User: What surface does this 68-residue minibinder cover on its target, H/ACA ribonucleoprotein complex subunit 2-like protein isoform X1 from Copidosoma floridanum?

Target: MVEETKVKMELDHDTQDNLDRSIVKETSHEEKLLIANAIAQPMAPKKLAKKIYKCVKRASKNKGCLRNGLKDVQKHIRKGETGIVVFAGDVNPIEIMCHLPVVCENKNIPYCYTPSRQDIGAALGVKRGSLMVLIKKHSDYKDLYEEIKSAMEVLSSPL

Starting binder: QPPYSPENQRRVEEAFREFYRRMRALGISERAIKRAIAVHRLQVRLMGLNADELRAIQQRIIDGVANQ

Here is the predicted structure of the unmutated complex.
């Protein structure tokens, strides 16, 4: 009786915890996606977004490996810098940046969107959001970088 | 114009042809233009854009890449 009650309580407890955590996570994640612009495509799935934020953090610690913001990224792409690009998907009006995916395509720079400018900003260690970043390859995070780059290329494939 | 009328559909296709021509004149690669058009077709379908709304978006892109 005690073991049956304990096992039953444990299953009920675990189920309730998972439901509570799932409901909170899905609501917060779903709200970010609802705010994101419908043309913010290709959008990174949650697992890829987490890897992207980790890579942003690592790149930000290496001088000259990360460019942040519309002006700075455009300037350095014009100068011939390459890498991978991440756009925030919750920019309004998105028209201020909608030419930039075309620039990336034209220069063969892999890119995708993530849902929230605040999450990109948090990965940089700043309180304000970030509209876009360019991440340059570096030995400190090369494996993570190559994984993200490959995933971005699959997201852009018409297959 | 209603977004799904035959007249609007013809105007939408005319907008895409003009966008392609203008982007090629700016030196944008055919691949980049085709991918941009694919995104615009998705946007037209999901948001129900009419031809005038599509042209406005396309003009902003043309202006943006011209300044790059």
């Amino acid at each position: 009786m005690v073991e049956e009650t304990k096992v039953k309580m444990e299953l009920d407890h675990d189920t309730q915890d998972n439901l509570d955590r799932s409901i909170v996570k899905e609501t917060s994640h779903e709200e970010k996606l609802l705010i994101a612009n419908a043309i913010a495509q290709p959008m990174a799935p949650k697992k890829l977004a987490k890897k992207i934020y980790k890579c942003v953090k690592r790149a930000s610690k290496n001088k000259g490996c990360l460019r942040n913001g519309l002006k700075d990224v455009q300037k350095h792409i014009r100068k011939g810098e390459t890498g991978i690009v991440v756009f925030a998907g919750d920019v309004n009006p998105i028209e201020i940046m909608c030419h930039l995916p075309v620039v990336c395509e034209n220069k063969n720079i892999p890119y995708c969107y993530t849902p929230s400018r605040q999450d990109i900003g948090a990965a940089l260690g700043v309180k304000r959001g970030s509209l876009m970043v360019l991440i340059k390859k570096h030995s400190d995070y090369k494996d993570l970088y190559e994984e993200i780059k490959s995933a971005m290329e699959v997201l852009s494939s018409p297959l | 114009q209603p977004p799904y009328s035959p007249e609007n559909q013809r105007r939408v296709e005319e907008a895409f042809r003009e966008f392609y021509r203008r982007m090629r004149a700016l030196g944008i690669s055919e691949r980049a233009i085709k991918r941009a058009i694919a995104v615009h077709r998705l946007q037209v379908r999901l948001m129900g854009l009419n031809a005038d709304e599509l042209r406005a978006i396309q003009q902003r892109i043309i202006d943006g890449v011209a300044n790059q």

Expert: It covers a mostly helical patch, centered on the target's stretch from Ile94 to Asn108 and flanked by the loop around Ile39 and the helix bearing Gln74 and Arg78. The binder faces it with its second and third helices and adjoining loops. All structures and binding effects here are computed, and none has been tested by experiment.

User: Consider changing the binder's glycine 27 to serine, serine 29 to leucine, glycine 64 to phenylalanine and valine 65 to tryptophan. Does that raise, lower or preserve predicted binding?

Expert: It lowers it sharply, and the variant has no reliable placement on the target. Beforehand, loop residue Ser29 hydrogen-bonds to target Asn106, with Gly27 nearby, while Gly64 and Val65 in the third helix lie by target His99 and Val102. The aromatic rings may crowd that surface, but no single change can be blamed.

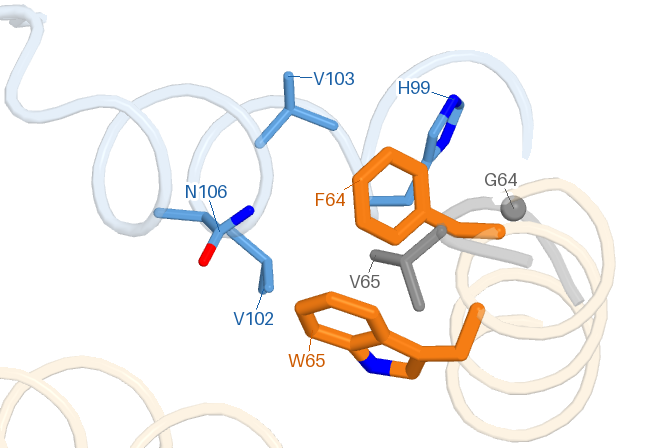
Valine 65 to tryptophan and glycine 64 to phenylalanine near target His99 and Val102, with old side chains gray, new ones orange and target residues blue. Throughout, dashed lines are the polar contacts of just the one model drawn; only those that persist from model to model count as bonds in the text.

User: Compared with the starting design, do alanine 38 to glutamine and isoleucine 61 to threonine improve predicted binding?

Expert: Yes, it improves, and this becomes the working design. In the second helix, Gln38 reaches target Leu159, where alanine had no lasting contact. In the third, the smaller Thr61 keeps target His99 but gives up Cys98. The binder's Val39 and Leu42 also settle against target Ile39. Either change could be responsible.

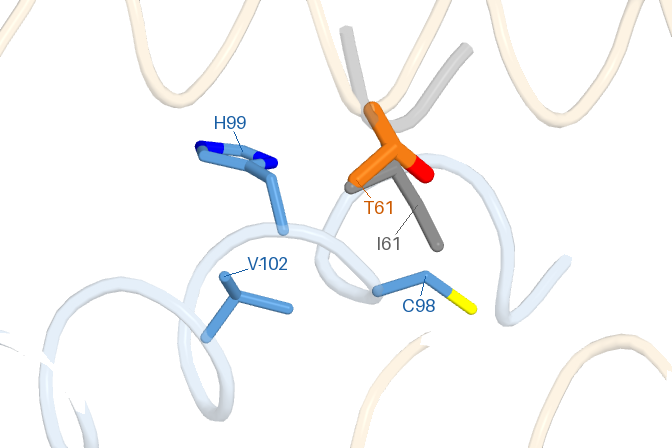
Isoleucine 61 to threonine beside target Cys98, His99 and Val102.

User: Is predicted binding preserved, improved or reduced following arginine 35 to lysine?

Expert: Improved, so lysine is carried forward. Arginine, in the second helix, forms a salt bridge with target Glu105 and touches Leu159. Lysine still lies along Glu105 but instead hydrogen-bonds to the backbone of target Gln41, while the binder's Val39 loses its contact. The slimmer tip may fit this spot better while keeping a positive charge near the acid.

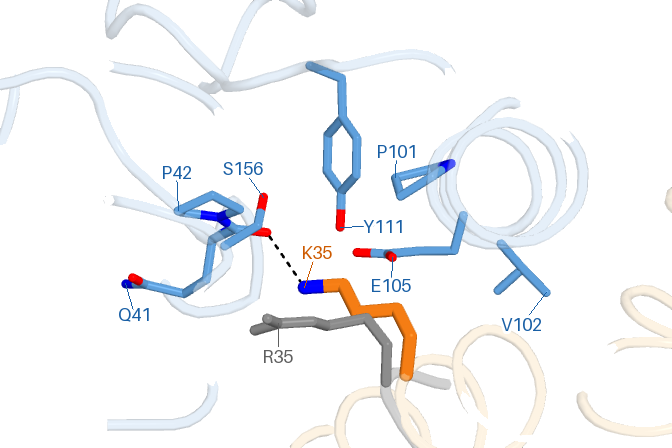
Arginine 35 to lysine among target Gln41, Pro101 and Glu105.

User: What's the predicted outcome of lysine 35 to tryptophan with glycine 64 to histidine?

Expert: A large reduction, with no dependable model of the complex. Tryptophan removes the amine that bonds to target Gln41, and histidine adds a ring where glycine only grazes target His99. Either could be too bulky.

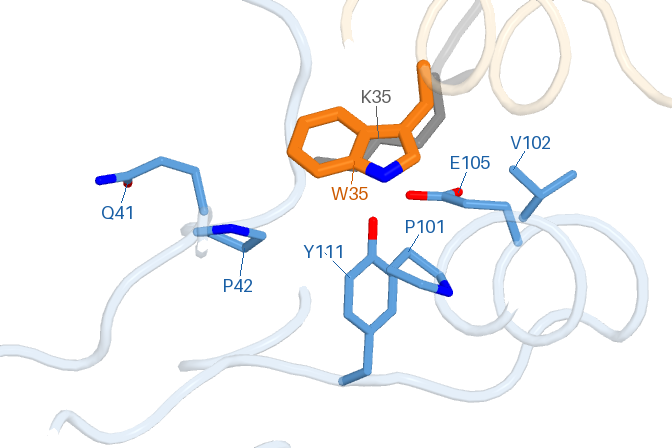
Lysine 35 to tryptophan near target Gln41, Pro101 and Glu105.

User: Consider leucine 42 to proline and valine 65 to isoleucine. Does expected binding rise, fall or hold?

Expert: It falls steeply. Leu42 rests against target Ile39, whereas proline only brushes Ala38. Ile65 keeps valine's contact with target Val102. Some contacts appear elsewhere, but the binder's Arg31 loses its hydrogen bonds to target Glu105 and Asn108. Proline lacks the backbone NH a helix needs, so distortion of the second helix is a plausible cause.

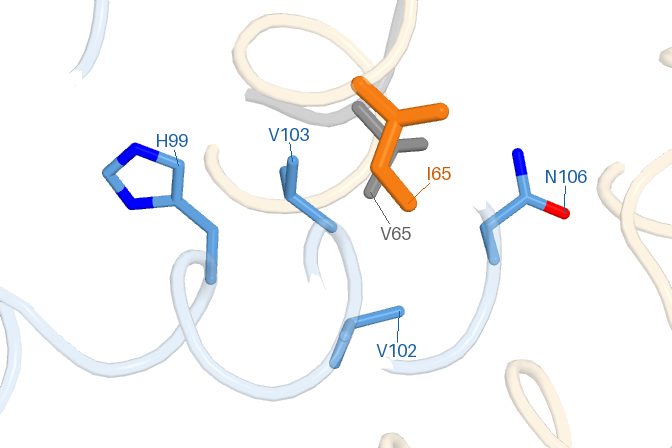
Valine 65 to isoleucine beside target Val102 and Val103.

User: Against the working design, does lysine 35 to asparagine improve predicted binding?

Expert: No, it declines. Asparagine still touches target Glu105 but loses the bond to the Gln41 backbone, and the binder's Ala36 leaves target Val102. Contacts gained by the binder's Val39 and Gln68 do not compensate. This lone change suggests that lysine's reach, charge or both matter.

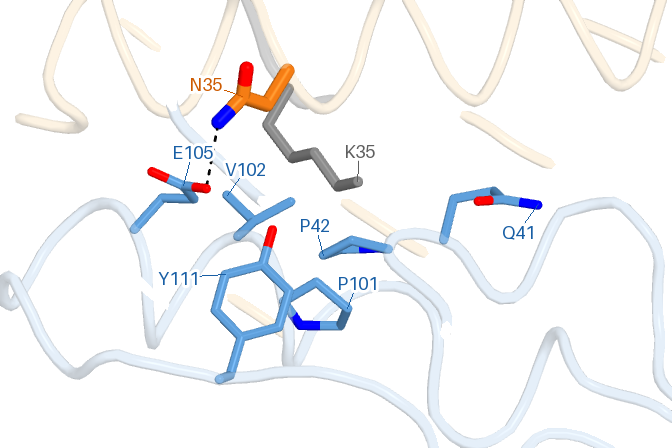
Lysine 35 to asparagine near target Gln41 and Glu105.

User: Is modeled binding preserved, improved or reduced after valine 65 to isoleucine and glutamine 68 to tryptophan?

Expert: Reduced. Ile65 again stays against target Val102. At the binder's tail, glutamine touches target Val103, while tryptophan also spreads across Gln74, Ile77, Arg78, His99 and Leu100. The contacts don't explain the decline, and a broader footprint is no guarantee of a better design.

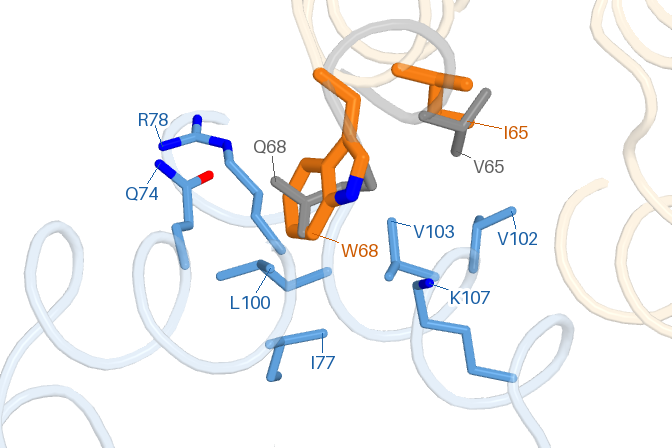
Glutamine 68 to tryptophan and valine 65 to isoleucine near target Gln74, Arg78, Val102 and Val103.

User: What's the predicted result of methionine 23 to leucine, isoleucine 28 to arginine, serine 29 to arginine and alanine 32 to phenylalanine?

Expert: A large reduction, and the binder shifts. Position 23, in the first helix, loses its faint touch on target Val102. Arg28 hydrogen-bonds to target Asn106 where isoleucine rested, but Arg29 loses serine's backbone bond to it. Phe32 adds target Val102 to alanine's contacts with Glu105 and Asn106. The binder's Arg31 loses its salt bridge and hydrogen bonds, and new contacts form farther along the second helix. The ring may wedge that helix out of place.

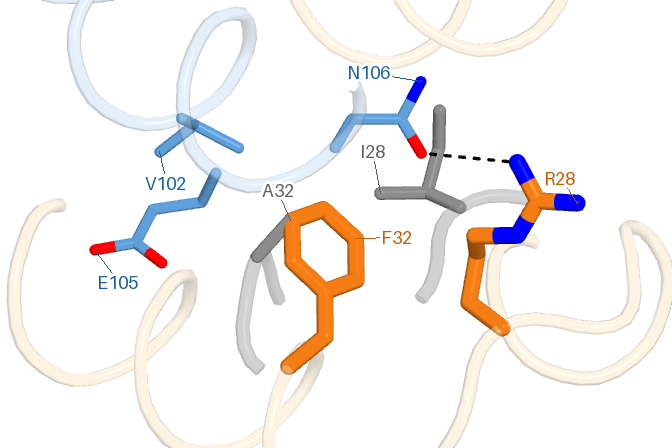
Alanine 32 to phenylalanine and isoleucine 28 to arginine at target Val102, Glu105 and Asn106.

User: Consider asparagine 67 to glutamine. Does it raise, lower or preserve computed binding?

Expert: It preserves it, and the working design stands. Both amides, at the end of the third helix, only skim target Arg78, so the extra length seems to matter little. The binder's Val65 picks up target Val103 without evident benefit.

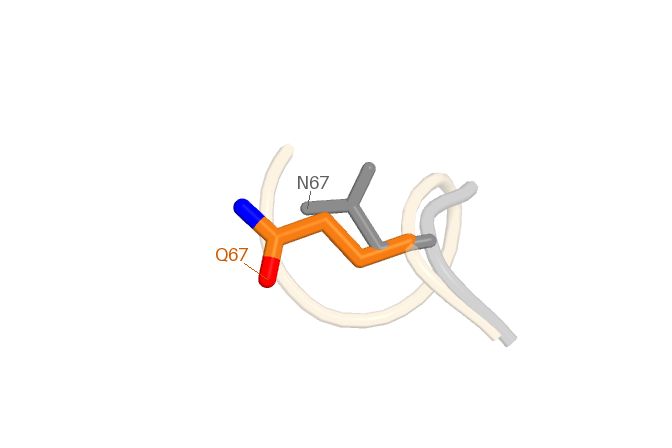
Asparagine 67 to glutamine, with no target residue near enough to draw.

User: Do valine 39 to lysine and methionine 47 to histidine improve on the working design's predicted binding?

Expert: No, it is on a par, and neither is kept. Where valine grazes target Ile39, Lys39 hydrogen-bonds to the backbones of Ile39 and Gln41. The binder's Lys35 meanwhile trades its Gln41 bond for a salt bridge with target Glu105. His47 loses methionine's slight contact with target Glu95, and the binder's Ala32 and Ala36 shed contacts too. Gains and losses may cancel.

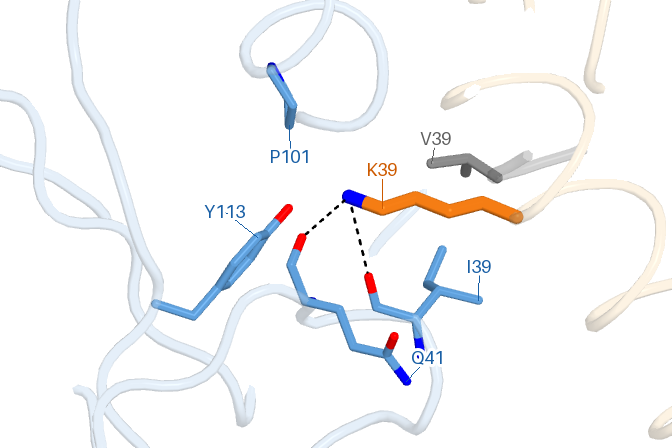
Valine 39 to lysine beside target Ile39 and Gln41.

User: Is expected binding preserved, improved or reduced following serine 29 to histidine and alanine 32 to serine?

Expert: Greatly reduced. His29 keeps the backbone bond to target Asn106 and leans against it. Ser32 keeps target Glu105 and replaces alanine's packing against Asn106 with a bond to its backbone. The binder's Lys35 switches from target Gln41 to a Glu105 salt bridge, and its Ala36 leaves target Val102. These contacts hardly explain so large a drop, though a hydroxyl may be costly to bury here.

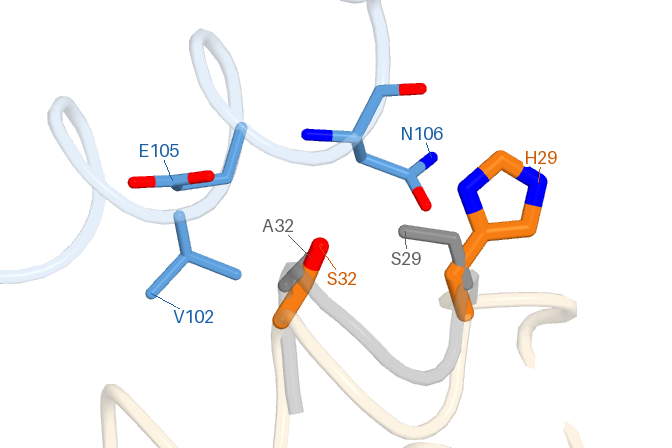
Alanine 32 to serine and serine 29 to histidine near target Glu105 and Asn106.

User: What's the predicted effect of lysine 34 to arginine?

Expert: No meaningful shift, so lysine stays. Although this position is in the second helix, neither side chain engages the target consistently, and the charge is unchanged.

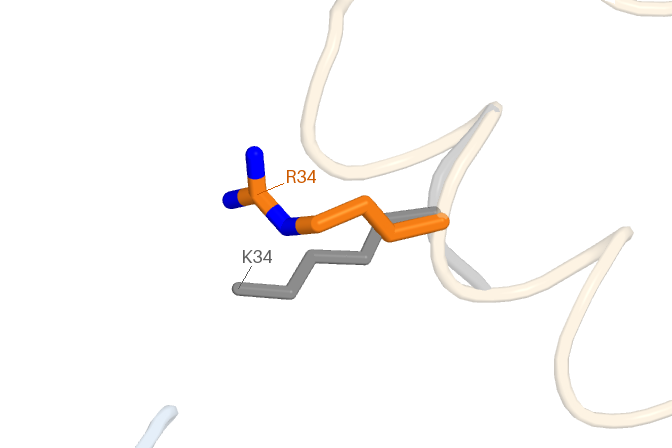
Lysine 34 to arginine, with no target residue close enough to show.

User: Consider tyrosine 4 to aspartate, alanine 36 to glycine, glutamine 43 to methionine and glutamate 53 to glutamine. Does predicted binding rise, fall or hold?

Expert: It rises, and all four enter the working design. Positions 4 and 53 stay clear of the target. In the second helix, Gly36 has only a light touch on target Val102, where alanine sat firmly, and Met43 meets target Cys98, whereas glutamine lay against Ile39. The binder's Lys35 gains target Pro101, and its Ile57 gains Glu95. Flexible, nonpolar methionine plausibly suits the cysteine, but its share cannot be separated.

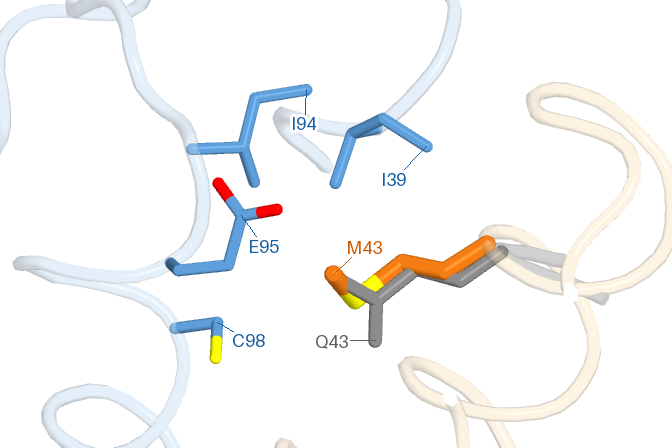
Glutamine 43 to methionine among target Ile39, Ile94, Glu95 and Cys98.

User: Compared with that working design, does methionine 23 to threonine improve modeled binding?

Expert: No, it is about level, and methionine stays. Threonine drops a marginal contact with target Val102, while target Asn106 loses the binder's Ile28 and gains its Val65. Position 23 seems peripheral.

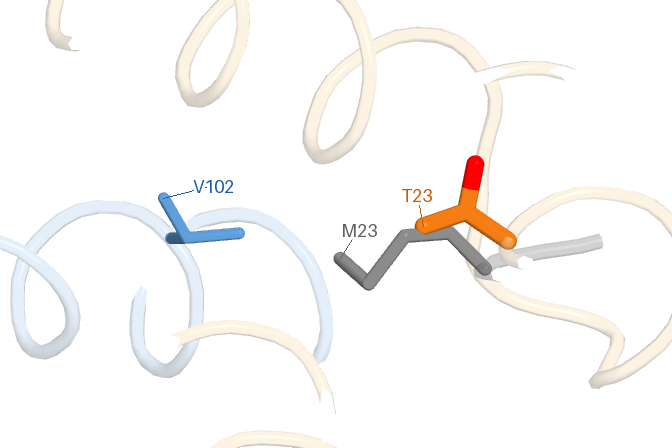
Methionine 23 to threonine near target Val102.

User: Is predicted binding preserved, improved or reduced after isoleucine 28 to serine, lysine 35 to histidine, glycine 36 to valine and methionine 43 to tyrosine?

Expert: Strongly reduced. Ser28 replaces packing against target Asn106 with a hydrogen bond. His35 loses the Gln41 bond and only brushes the nearby target surface. Val36 presses on target Val102, and Tyr43 leaves Cys98 for Ile39 and Ile94. The binder's Arg31 also gives up its hydrogen bonds to target Glu105 and Asn108 for one to Ser156. Losing lysine and adding bulk may both unsettle the helix.

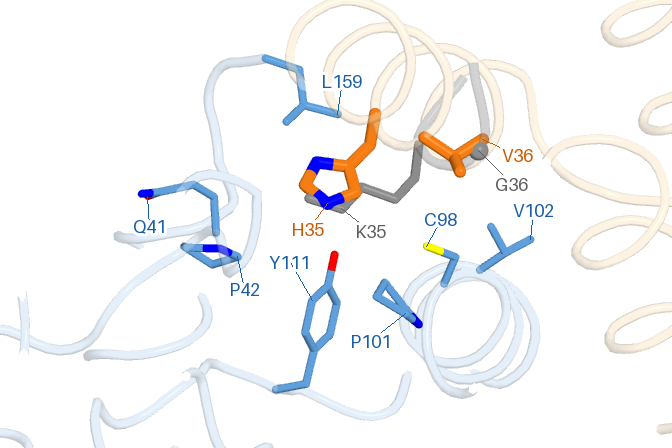
Lysine 35 to histidine and glycine 36 to valine near target Gln41, Pro101 and Val102.

User: What's the computed outcome of methionine 23 to leucine with alanine 32 to leucine?

Expert: A large reduction, leaving no trustworthy binding arrangement. Ala32 nestles against target Val102, Glu105 and Asn106, where leucine probably lacks room. Position 23 only grazes Val102 and tolerates threonine, so position 32 is the likelier cause, though it is not isolated.

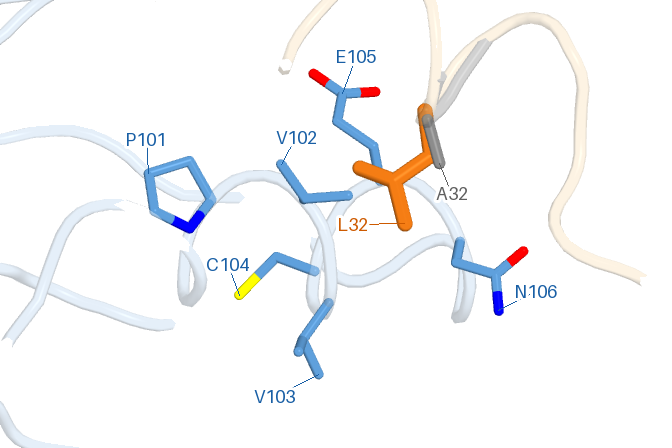
Alanine 32 to leucine, overlaid on the earlier design's pose, by target Val102, Glu105 and Asn106.

User: Consider lysine 35 to glutamate and methionine 47 to arginine. Do they raise, lower or preserve predicted binding?

Expert: They lower it. Glu35 still touches target Pro101 and Glu105, but loses the Gln41 bond and puts a negative charge beside Glu105. Arg47 forms a salt bridge with target Glu95, which methionine only skims. The repulsion and lost bond probably outweigh that gain.

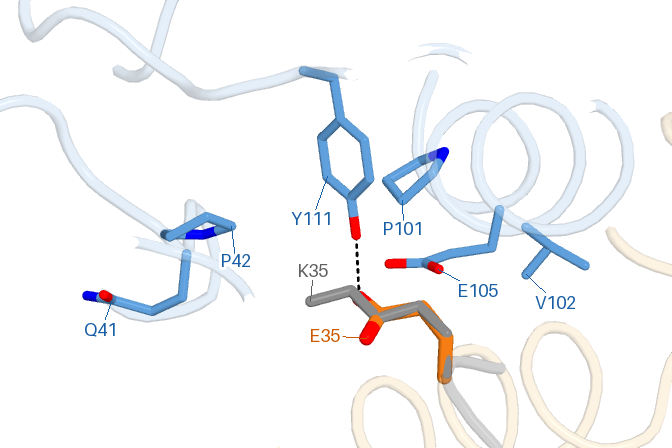
Lysine 35 to glutamate near target Gln41, Pro101 and Glu105.

User: Does predicted binding improve with arginine 31 to glutamate, alanine 32 to phenylalanine, arginine 60 to tyrosine and valine 65 to phenylalanine?

Expert: No, it declines sharply, and no convincing complex emerges. In the working design, Arg31 forms a salt bridge with target Glu105, Ala32 and Val65 rest against target Val102, and Arg60 lightly touches target Glu95 and His99. Charge reversal and crowding by the rings are both plausible causes.

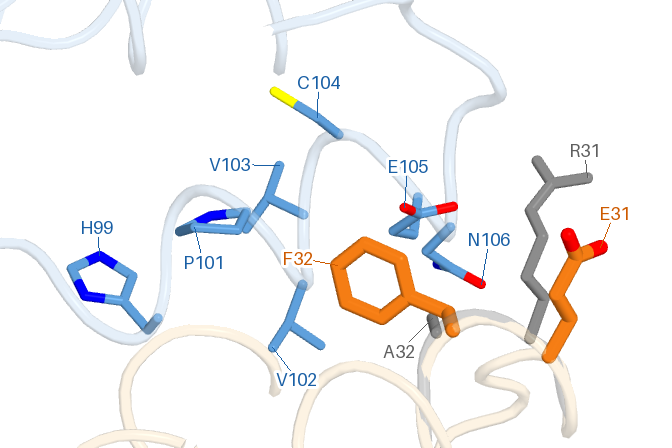
Alanine 32 to phenylalanine and arginine 31 to glutamate, overlaid on the earlier design's pose, near target Val102, Glu105 and Asn106.

User: Is expected binding preserved, improved or reduced following arginine 31 to alanine and leucine 46 to asparagine?

Expert: Preserved, and the working design stands. Alanine gives up arginine's salt bridge with target Glu105 and its hydrogen bonds to that residue's backbone and Asn108. Asn46 sits more firmly against target Ala38 than leucine does, and the binder's Lys35 gains target Tyr111. Either these gains compensate, or Arg31 matters less than its bonds suggest, which cautions against blaming earlier declines on their loss.

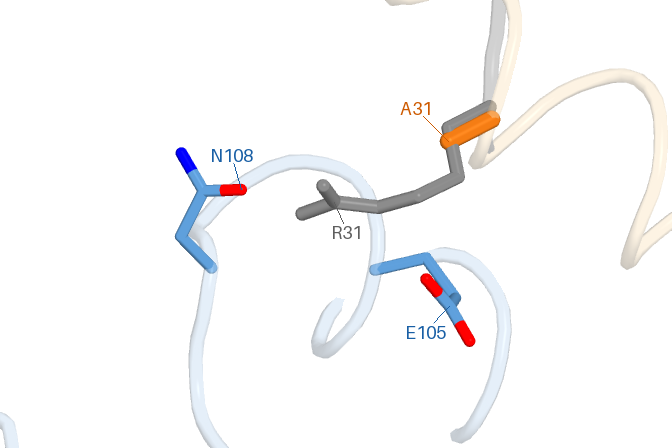
Arginine 31 to alanine beside target Glu105 and Asn108.

User: Which design is best overall, and what does this target want from a binder?

Expert: The best is the working design, with a confidently modeled interface and predicted binding far better than at the start. It carries tyrosine 4 to aspartate, arginine 35 to lysine, alanine 36 to glycine, alanine 38 to glutamine, glutamine 43 to methionine, glutamate 53 to glutamine and isoleucine 61 to threonine.

Final binder: QPPDSPENQRRVEEAFREFYRRMRALGISERAIKKGIQVHRLMVRLMGLNADQLRAIQQRTIDGVANQ

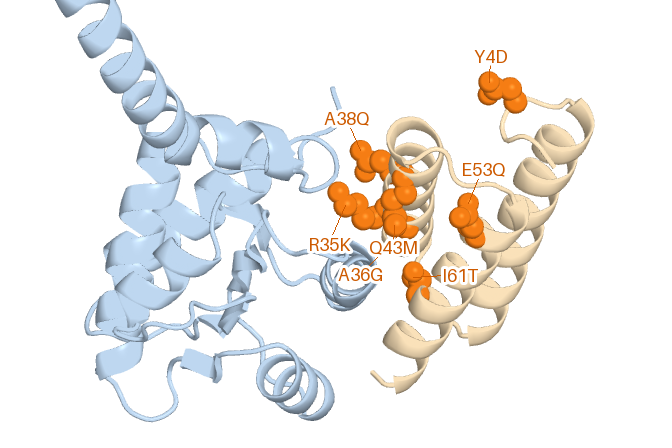
The whole final complex, with the target pale blue, the binder pale orange and side chains that differ from the start as orange spheres.

The predictions most clearly favor lysine at binder position 35, long, slim and positive, reaching past target Pro101 and Glu105 to the Gln41 backbone. It beats arginine and asparagine in direct comparisons. They also favor alanine at 32, tucked against target Val102, Glu105 and Asn106. Every variant replacing it fares far worse, though always alongside other changes.

Around that center, the binder's Ile28 and Ser29 hold target Asn106, and its Arg31 pairs with Glu105 but appears replaceable. Nonpolar Leu42, Met43 and Ile57 meet target Ile39, Cys98 and Glu95, respectively. Compact Thr61 and Val65 cover target His99 and Val102, and Gln68 reaches target Val103 and Lys107. Support for these choices rests mostly on contacts and combined changes.

The predictions argue against extra bulk at binder positions 32, 36, 64, 65 and 68, proline within the second helix, and negative charge facing target Glu105. They favor a close fit of modest side chains along the target's helix over simply adding contacts.